# Reading a helix-on-helix interface: a minibinder against a DUF7674 domain

A single glutamate stands out on this target face: an acid on a helix, with threonine, asparagine, cysteine and aromatic side chains around it. It offers a binder one strong charge to answer, while most of its neighbors ask for close fit and hydrogen bonds. The target is the DUF7674 domain-containing protein from Vibrionales, and the binder is a 76-residue minibinder. Every structure and every outcome below is a computational estimate drawn from predicted interfaces; nothing here has been measured.

Target sequence: MFFEEKMKISPSEVLPAFVDIYPDYREHFIKEADYWIDEKGAISVHSLFSIFSSLVVERFLLGEYEKSEELFGFIDLAIKVGDKEVSNAACTCFVENLVNIASTKTDFELSHFWSLLGPLATEFADNYMAENF

Starting binder sequence: SEEEDDLRAFLYGRLHGWLYQFLEAMKEAEKKGKPISDKQYKIAEEVIAKLKKPAEDLTIEEIQSLIQKLKDNIPQ

Here is the predicted structure of the unmutated complex.
């Protein structure tokens, strides 16, 4: 029982992890609080990962790839040991979002990020591409 | 079934992701002075309202339909 809880990433741990990787994102998440926290204080991890994916795309479009190993290491960790909601959001709102943006924007391409994906994110992205493209 | 519940939860997460992209595309279009249609506003409002409910209150078919609406109408 208690060991299972220690091995899972909870929704409340997600935003601190993002800011630990990219401290400059703290102010952005504060500005966007209406997207990821409701009036009762409940956190939408899907909104957190969605916002994070957009910020990461912007960083990559500027040629800024610092801490990419740490970033995609966290994404793989979230997929592997996140609770069900966190693992789902890492897949659907971060990995899929990068693929979807690359499919719809002319200046962002799969080559900007594909080689940076960890093994779990790669496996998911490969399956997503096969099913939808 | 457990398999059906897992698929529903997964597609519910995908719907969240597409709504976010749709809302961001609406913001970008407005920044460029491009009009957003009444249909696009209604789609966003519909999906927002649906996502206030737990995934169990939506069918897989409903979630897939909403995802397709977002994809088909995403602002250029």
């Amino acid at each position: 029982m208690f060991f299972e809880e220690k091995m899972k990433i909870s929704p409340s741990e997600v935003l601190p992890a993002f800011v630990d990787i990219y401290p400059d994102y703290r102010e952005h998440f504060i500005k966007e609080a209406d997207y990821w926290i409701d009036e009762k204080g409940a956190i939408s991890v899907h909104s957190l990962f969605s916002i994070f994916s957009s910020l990461v795309v912007e960083r990559f479009l500027l040629g800024e790839y610092e801490k990419s190993e740490e970033l995609f290491g966290f994404i793989d960790l979230a997929i592997k040991v996140g609770d069900k909601e966190v693992s789902n959001a890492a897949c659907t709102c971060f990995v899929e979002n990068l693929v979807n943006i690359a499919s719809t924007k002319t200046d962002f391409e799969l080559s900007h990020f594909w080689s940076l994906l960890g093994p779990l994110a790669t496996e998911f992205a490969d399956n997503y591409m096969a099913e939808n493209f | 079934s457990e398999e059906e519940d897992d698929l529903r939860a997964f597609l519910y997460g995908r719907l969240h992701g597409w709504l976010y992209q749709f809302l961001e595309a609406m913001k970008e279009a407005e920044k460029k002075g491009k009009p957003i249609s009444d249909k696009q506003y209604k789609i966003a409002e519909e999906v927002i309202a649906k996502l206030k409910k737990p995934a169990e209150d939506l069918t897989i078919e409903e979630i897939q339909s909403l995802i397709q609406k977002l994809k088909d109408n995403i602002p250029q």

The glutamate is the target's E96. In the starting model, the binder's first helix does the work. Its R14 forms a salt bridge with E96 and lies against the target's T92 and Y128. D6 pairs with the target's K84. The backbones of A9 and G13 hydrogen-bond to the target's N88 and T92. F10 sits against T92 and F124, H16 against H46, W18 against N100, and Y20 against S50 and I51, while Q21 hydrogen-bonds to N97. Each step below is compared with the parent, the best design so far.

## 1. A9->R + F10->K + E24->Y

Note re A9->R + F10->K + E24->Y: together they greatly weaken predicted affinity for the target, so the parent stays. In the parent, A9 gives a backbone hydrogen bond to the target's N88, F10 lies on T92 and F124, and E24 only grazes Y35. The variant has no reliably modelled placement, so its new contacts cannot be read. One likely factor is lysine's charge, a poor replacement for phenylalanine beside the aromatic F124.

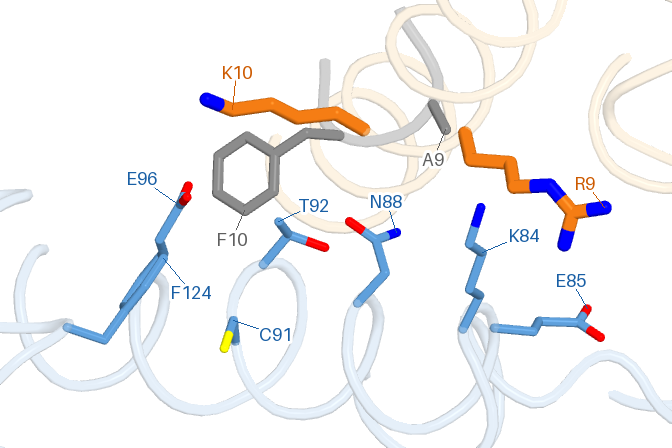
Close-up of F10->K and A9->R near the target's K84, N88, T92, E96 and F124, with the old side chains gray, the new ones orange and the target's residues blue. Here and below, any dashes link polar atoms that lie close in one sampled model; the text follows the consensus of the predictions, so the two can differ.

## 2. R14->N + Y20->V

In the R14->N + Y20->V variant, predicted recognition of the target is poorer, and the parent is kept. R14 holds the salt bridge with the target's E96 and covers T92 and Y128; N14 finds no lasting partner. Y20 leaves S50 and I51, and V20 rests on the target's D34 instead. The whole binder is posed differently, so neither substitution can be blamed alone. Asparagine carries no charge to answer E96, which probably contributes.

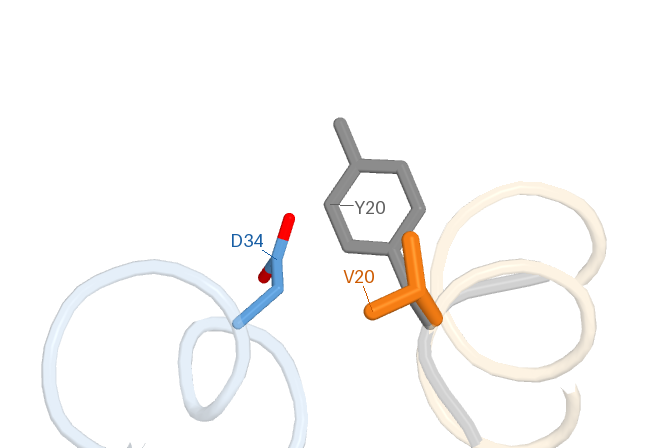
Close-up of Y20->V near the target's D34, with the old binder laid onto the new pose.

## 3. A9->H + G13->L + Q21->N

With A9->H + G13->L + Q21->N, the predicted affinity of the binder for the target falls sharply. The parent is unchanged. A9 and G13 both bring their backbones within hydrogen-bonding reach of the target, at N88 and T92, and Q21 hydrogen-bonds to N97. No trustworthy pose emerges for the variant. Histidine and leucine are much bulkier than alanine and glycine, and they may not fit where the helix runs so close.

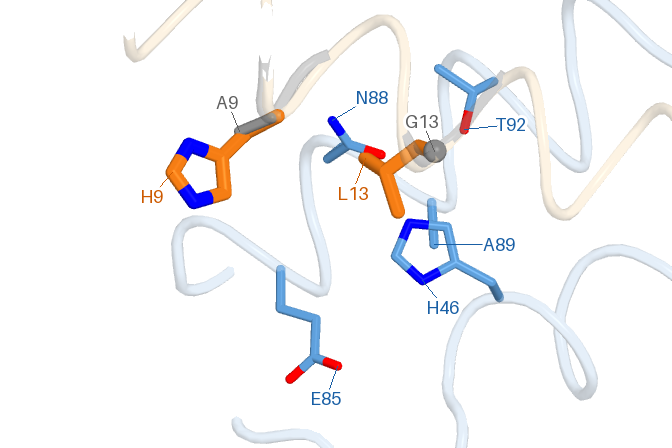
Close-up of G13->L and A9->H near the target's H46, N88, A89 and T92, with the variant laid onto the earlier design's pose.

## 4. G13->Y + W18->F

Note re G13->Y + W18->F: the pair greatly weakens predicted affinity for the target, and the parent carries on. G13 has no side chain, and its backbone hydrogen-bonds to the target's T92. W18 lies against N100. The model is too uncertain to show where Y13 and F18 go. Size is the plausible problem at position 13, though the step does not separate it from the loss of tryptophan.

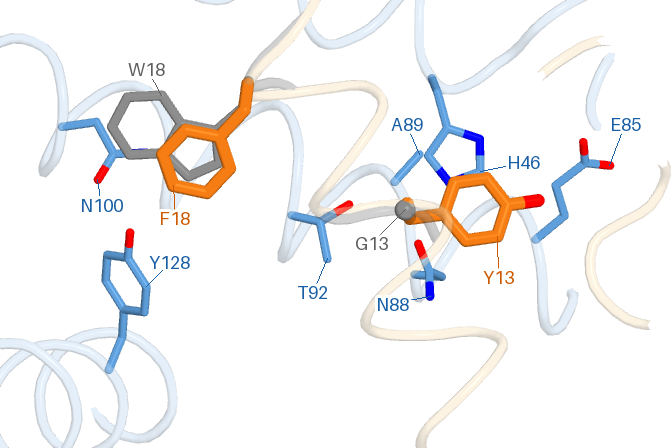
Close-up of G13->Y and W18->F near the target's H46, N88, T92, N100 and Y128, with the variant laid onto the earlier design's pose.

## 5. G13->Y + R14->Q

In the G13->Y + R14->Q variant, recognition of the target is predicted to be much poorer, so nothing is carried forward. G13 again starts with its backbone bond to the target's T92, and R14 with its salt bridge to E96 and its cover over T92 and Y128. The variant's placement is unresolved. Glutamine is polar but uncharged, so it cannot replace the salt bridge; how much that costs beside the added tyrosine is unknown.

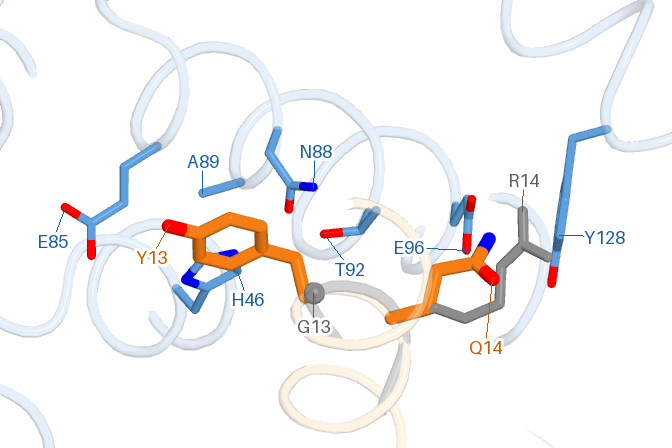
Close-up of G13->Y and R14->Q near the target's H46, N88, T92, E96 and Y128, with the variant laid onto the earlier design's pose.

## 6. A9->K + Y20->W

With A9->K + Y20->W, the computed affinity of the binder for the target falls by a wide margin, and the parent remains. The starting contacts are A9's backbone bond to the target's N88 and Y20's packing on S50 and I51. Neither new side chain can be placed with confidence. Lysine is long and charged where alanine is small, and tryptophan is larger than tyrosine, so crowding is a reasonable guess.

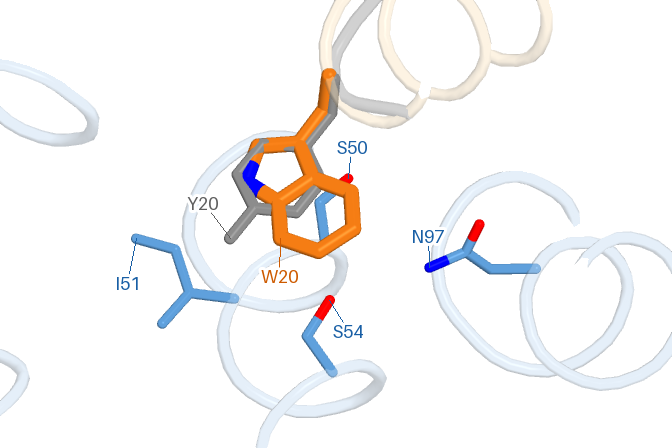
Close-up of Y20->W near the target's S50, I51, S54 and N97, with the variant laid onto the earlier design's pose.

## 7. F10->L + G17->N

Note re F10->L + G17->N: the two together improve predicted affinity for the target, and both are carried into the new parent. L10 keeps the contact with the target's F124 but gives up T92. G17 barely reaches S50, T92 and C93, whereas N17 hydrogen-bonds to S50 and N97 and lies against C93 and N97. L23 also gains Y35, while W18 loses its packing on N100. Asparagine's polar side chain suits these polar neighbors, a likely but unisolated source of the gain.

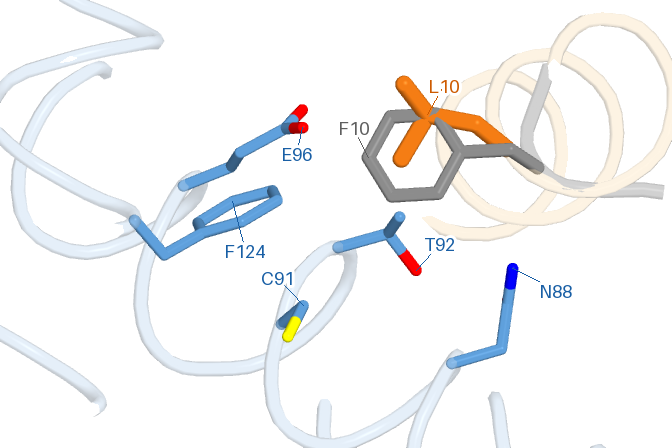
Close-up of F10->L near the target's N88, C91, T92, E96 and F124.

## 8. A9->L + N17->V

In the A9->L + N17->V variant, predicted recognition of the target is far poorer, and the parent keeps A9 and N17. L9 retains the backbone bond to the target's N88 and adds packing on K84 and N88. V17 still touches C93 and N97 but loses the hydrogen bonds to S50 and N97, as a hydrocarbon side chain must. G13's backbone bond to T92 also goes, while Y12 gains H46. The lost polar contacts probably matter more than the added packing.

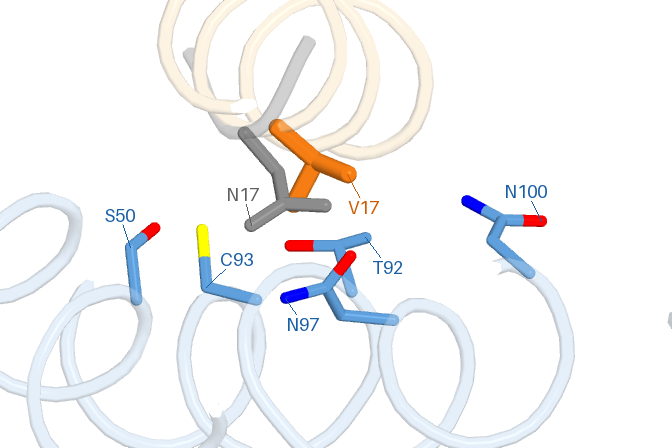
Close-up of N17->V near the target's S50, T92, C93, N97 and N100.

## 9. R14->A + Q21->M

With R14->A + Q21->M, the affinity of the binder for the target is expected to fall steeply; the parent holds. R14 pairs with the target's E96 and covers Y128, and Q21 hydrogen-bonds to N97. The variant's pose is not dependable. Alanine has neither charge nor reach, and methionine cannot replace the amide's hydrogen bonding, so both substitutions remove polar options facing polar target residues.

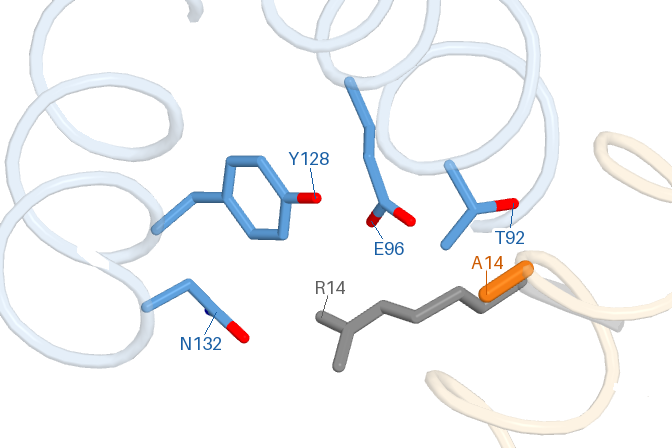
Close-up of R14->A near the target's T92, E96, Y128 and N132.

## 10. H16->N + Y20->H

Note re H16->N + Y20->H: this pair weakens predicted affinity for the target, and the parent is retained. N16 stays against the target's H46, as H16 does. H20 stays against Y35, S50 and I51, as Y20 does. The listed contacts therefore do not explain the loss. Both new side chains are smaller than the old ones, so a less complete fit is possible, but that is only a guess.

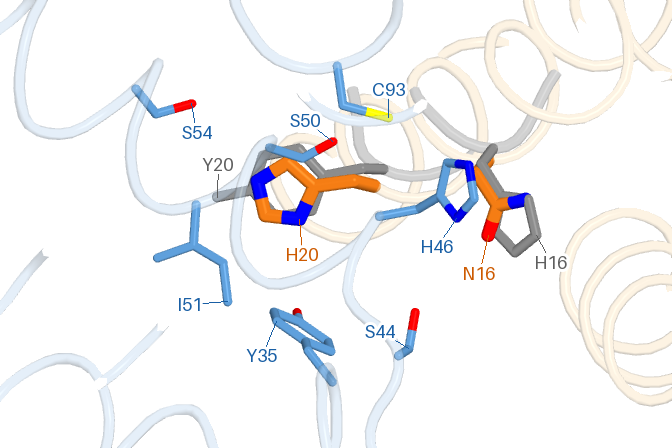
Close-up of Y20->H and H16->N near the target's Y35, H46, S50 and I51.

## 11. A9->Q + G13->H + Y20->N

In the A9->Q + G13->H + Y20->N variant, modelled recognition of the target is much poorer, so the parent does not change. Two backbone bonds are at stake, from A9 to the target's N88 and from G13 to T92, along with Y20's packing on Y35, S50 and I51. No clear pose shows what replaces them. Larger side chains at 9 and 13 may crowd the helix, while asparagine gives up tyrosine's aromatic surface; the shares cannot be divided.

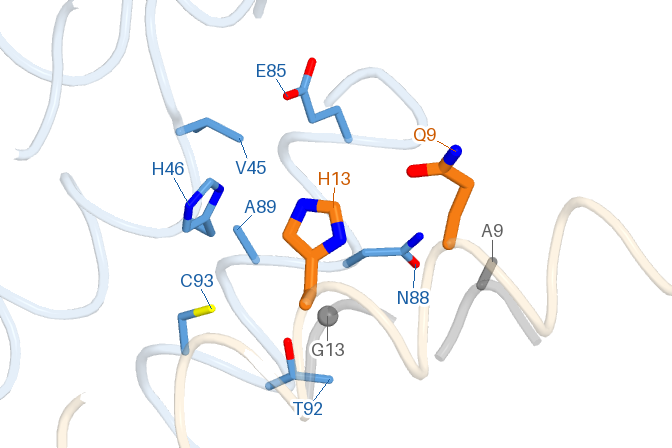
Close-up of G13->H and A9->Q near the target's H46, N88, A89, T92 and C93.

## 12. L10->M + G13->S

With L10->M + G13->S, the predicted affinity of the binder for the target stays about where it was, and the parent keeps L10 and G13. M10 holds F124 and adds the target's N88 and T92. S13 trades G13's backbone bond to T92 for a hydrogen bond to H46 and packing on N88 and T92. D6 pairs with K84, and R14 gains T92 but loses Y128. A9's backbone bond to N88 disappears. Gains and losses plausibly offset each other.

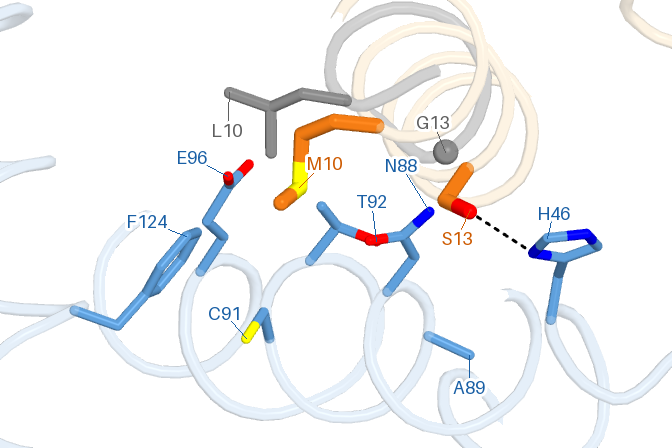
Close-up of G13->S and L10->M near the target's H46, N88, T92, E96 and F124.

## 13. W18->L + L19->Y

Note re W18->L + L19->Y: the pair weakens predicted affinity for the target, leaving the parent in place. W18 has only a marginal contact with the target's N100 here, and L18 has none that lasts. Position 19 has no steady target contact before or after. Y12 even gains H46. These contacts do not account for the loss, and an effect within the binder itself cannot be ruled out.

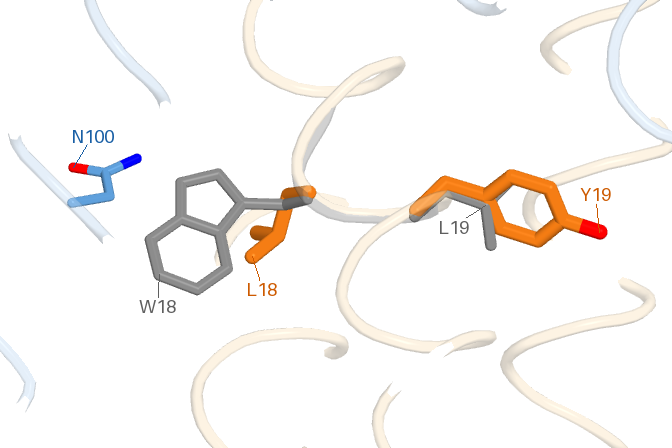
Close-up of W18->L and L19->Y near the target's N100.

## 14. R14->K + N17->R + L19->K

In the R14->K + N17->R + L19->K variant, recognition of the target is predicted to be far poorer; the parent stands. R14's salt bridge with the target's E96 and N17's hydrogen bonds to S50 and N97 are the contacts at risk, while L19 has no steady one. The new arrangement cannot be read reliably. Lysine keeps the positive charge at 14, so charge alone does not explain this result. Arginine's greater bulk at 17 is one possible cause.

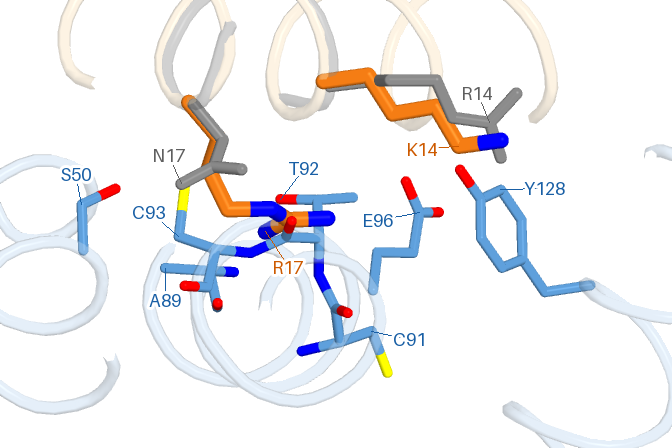
Close-up of N17->R and R14->K near the target's S50, T92, C93, E96 and Y128, with the variant laid onto the earlier design's pose.

## 15. L10->F + G13->Y + Y20->H

With L10->F + G13->Y + Y20->H, the computed affinity of the binder for the target falls heavily, and the parent is kept. L10 lies on the target's F124, G13's backbone bonds to T92, and Y20 covers Y35, S50 and I51. The variant's contacts remain unresolved. F10 restores the starting residue, so it is not foreign to the site; the bulk of Y13 is a more likely source of trouble, though not an isolated one.

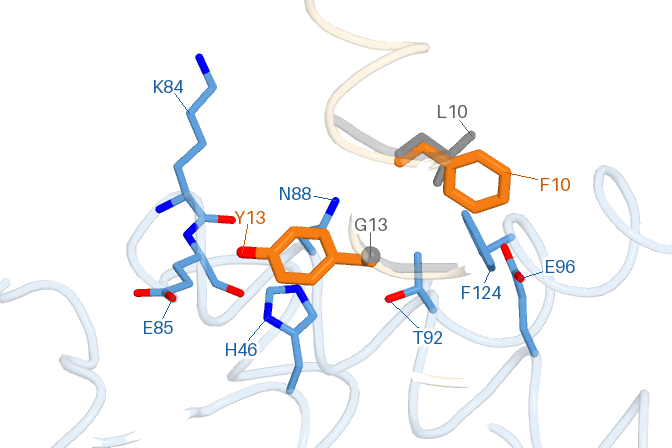
Close-up of G13->Y and L10->F near the target's H46, N88, T92, E96 and F124, with the variant laid onto the earlier design's pose.

## 16. R14->N + L23->V

Note re R14->N + L23->V: together they greatly weaken predicted affinity for the target, and the parent is unaltered. R14 pairs with the target's E96 and lies on Y128, while L23 lies on Y35. No firm placement is available for N14 or V23. Asparagine lacks arginine's charge and length, and valine is a little smaller than leucine; the lost charge opposite E96 is the likelier concern.

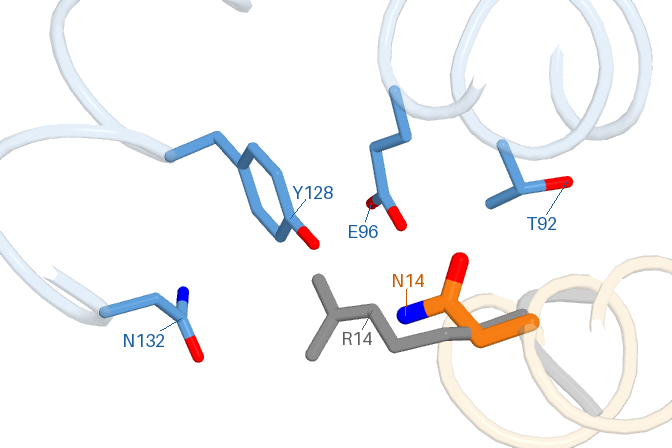
Close-up of R14->N near the target's T92, E96, Y128 and N132, with the variant laid onto the earlier design's pose.

## 17. A9->G + G13->S + V47->A

In the A9->G + G13->S + V47->A variant, predicted recognition of the target is better, and all three substitutions enter the new parent. G9 keeps the backbone bond to the target's N88. S13 exchanges its backbone bond to T92 for a hydrogen bond to H46 and packing on N88 and T92. Position 47, on the second helix, has no steady target contact either way. D6 gains K84, L10 gains N88 and R14 gains T92, while K27 loses its salt bridge with E32. Small residues at 9 and 13 may allow a closer approach, but no single substitution earns the credit.

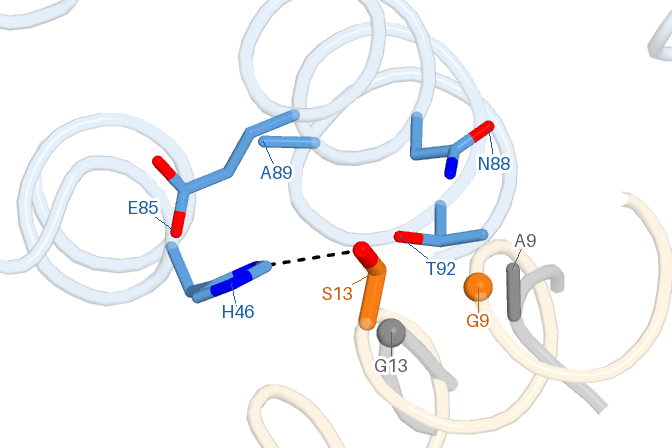
Close-up of G13->S and A9->G near the target's H46, N88, A89 and T92.

## 18. R14->W + W18->L + E24->Q

With R14->W + W18->L + E24->Q, the affinity of the binder for the target is predicted to drop substantially, and the parent persists. R14 now covers the target's T92, E96 and Y128 as well as forming its salt bridge with E96. W18 lies on N100, and E24 hydrogen-bonds to Y35. The variant gives no secure pose. Tryptophan offers aromatic surface but no positive charge for E96, a probable part of the loss.

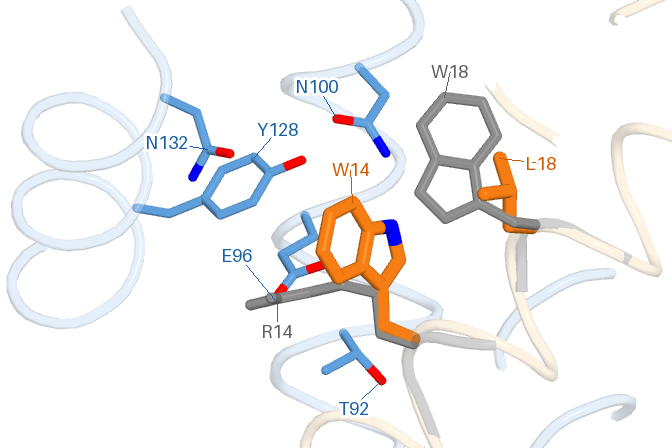
Close-up of R14->W and W18->L near the target's T92, E96, N100 and Y128, with the variant laid onto the earlier design's pose.

## 19. G9->H + N17->H + W18->H

Note re G9->H + N17->H + W18->H: the three greatly weaken predicted affinity for the target, so the parent is not replaced. H9 keeps the backbone bond to the target's N88 and adds K84. H17 keeps the hydrogen bonds to S50 and N97 and adds S50 packing. H18, however, loses N100, and Q21 no longer lies on N97, while E24 gains packing on Y35. The lost tryptophan surface may contribute, but these contacts do not fully explain so large a drop.

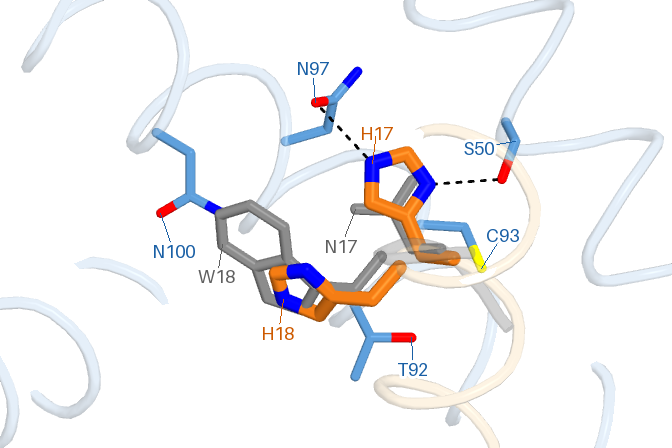
Close-up of N17->H and W18->H near the target's S50, T92, C93, N97 and N100.

## The design that leads, and what this target wants

The overall best is the variant from step 17, predicted to bind far better than the start. It carries A9->G, F10->L, G13->S, G17->N and V47->A.

Final binder sequence: SEEEDDLRGLLYSRLHNWLYQFLEAMKEAEKKGKPISDKQYKIAEEAIAKLKKPAEDLTIEEIQSLIQKLKDNIPQ

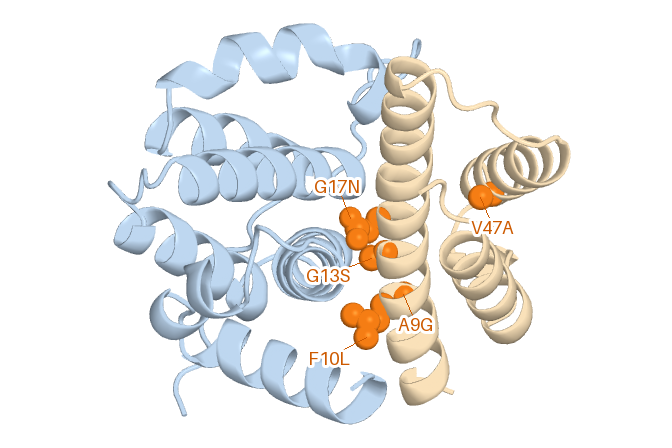
The whole final complex, with the target pale blue, the binder pale orange and the side chains that differ from the start shown as orange spheres.

The predictions favor a first helix that lies close to the target and meets its polar groups precisely. Every step changes several residues, so these lessons describe patterns, not isolated effects.

At positions 9 and 13, they favor very small residues. Glycine at 9 and serine at 13 appear together in the leading design, and serine at 13 is also tolerated beside L10->M. Every larger side chain tried at either position belongs to a variant with a large predicted loss. Keeping the backbone bond to the target's N88 is not enough by itself, since L9 and H9 both keep it.

At 14, arginine is the residue to hold: it pairs with the target's E96 and covers T92 and Y128. Every replacement, lysine included, comes with a predicted loss. At 17, a compact polar side chain is favored. Asparagine reaches S50 and N97, while valine, arginine and histidine all appear in much weaker predictions, even though histidine keeps those hydrogen bonds.

At 10, an uncharged hydrophobic residue suits the target's F124. Leucine is in the leading design, methionine is tolerated, and lysine appears only in a losing combination. Tyrosine at 20 and tryptophan at 18 are best kept, as all their replacements accompany losses, though not always for reasons the contacts reveal. Q21, with its bond to N97, and E24, with its bond to Y35, also merit keeping, on thinner evidence. D6 opposite K84 is a sensible charge pair that no step alters.

What to avoid, then, is bulk at 9 and 13, loss of the arginine at 14, and the assumption that more contacts mean stronger predicted binding.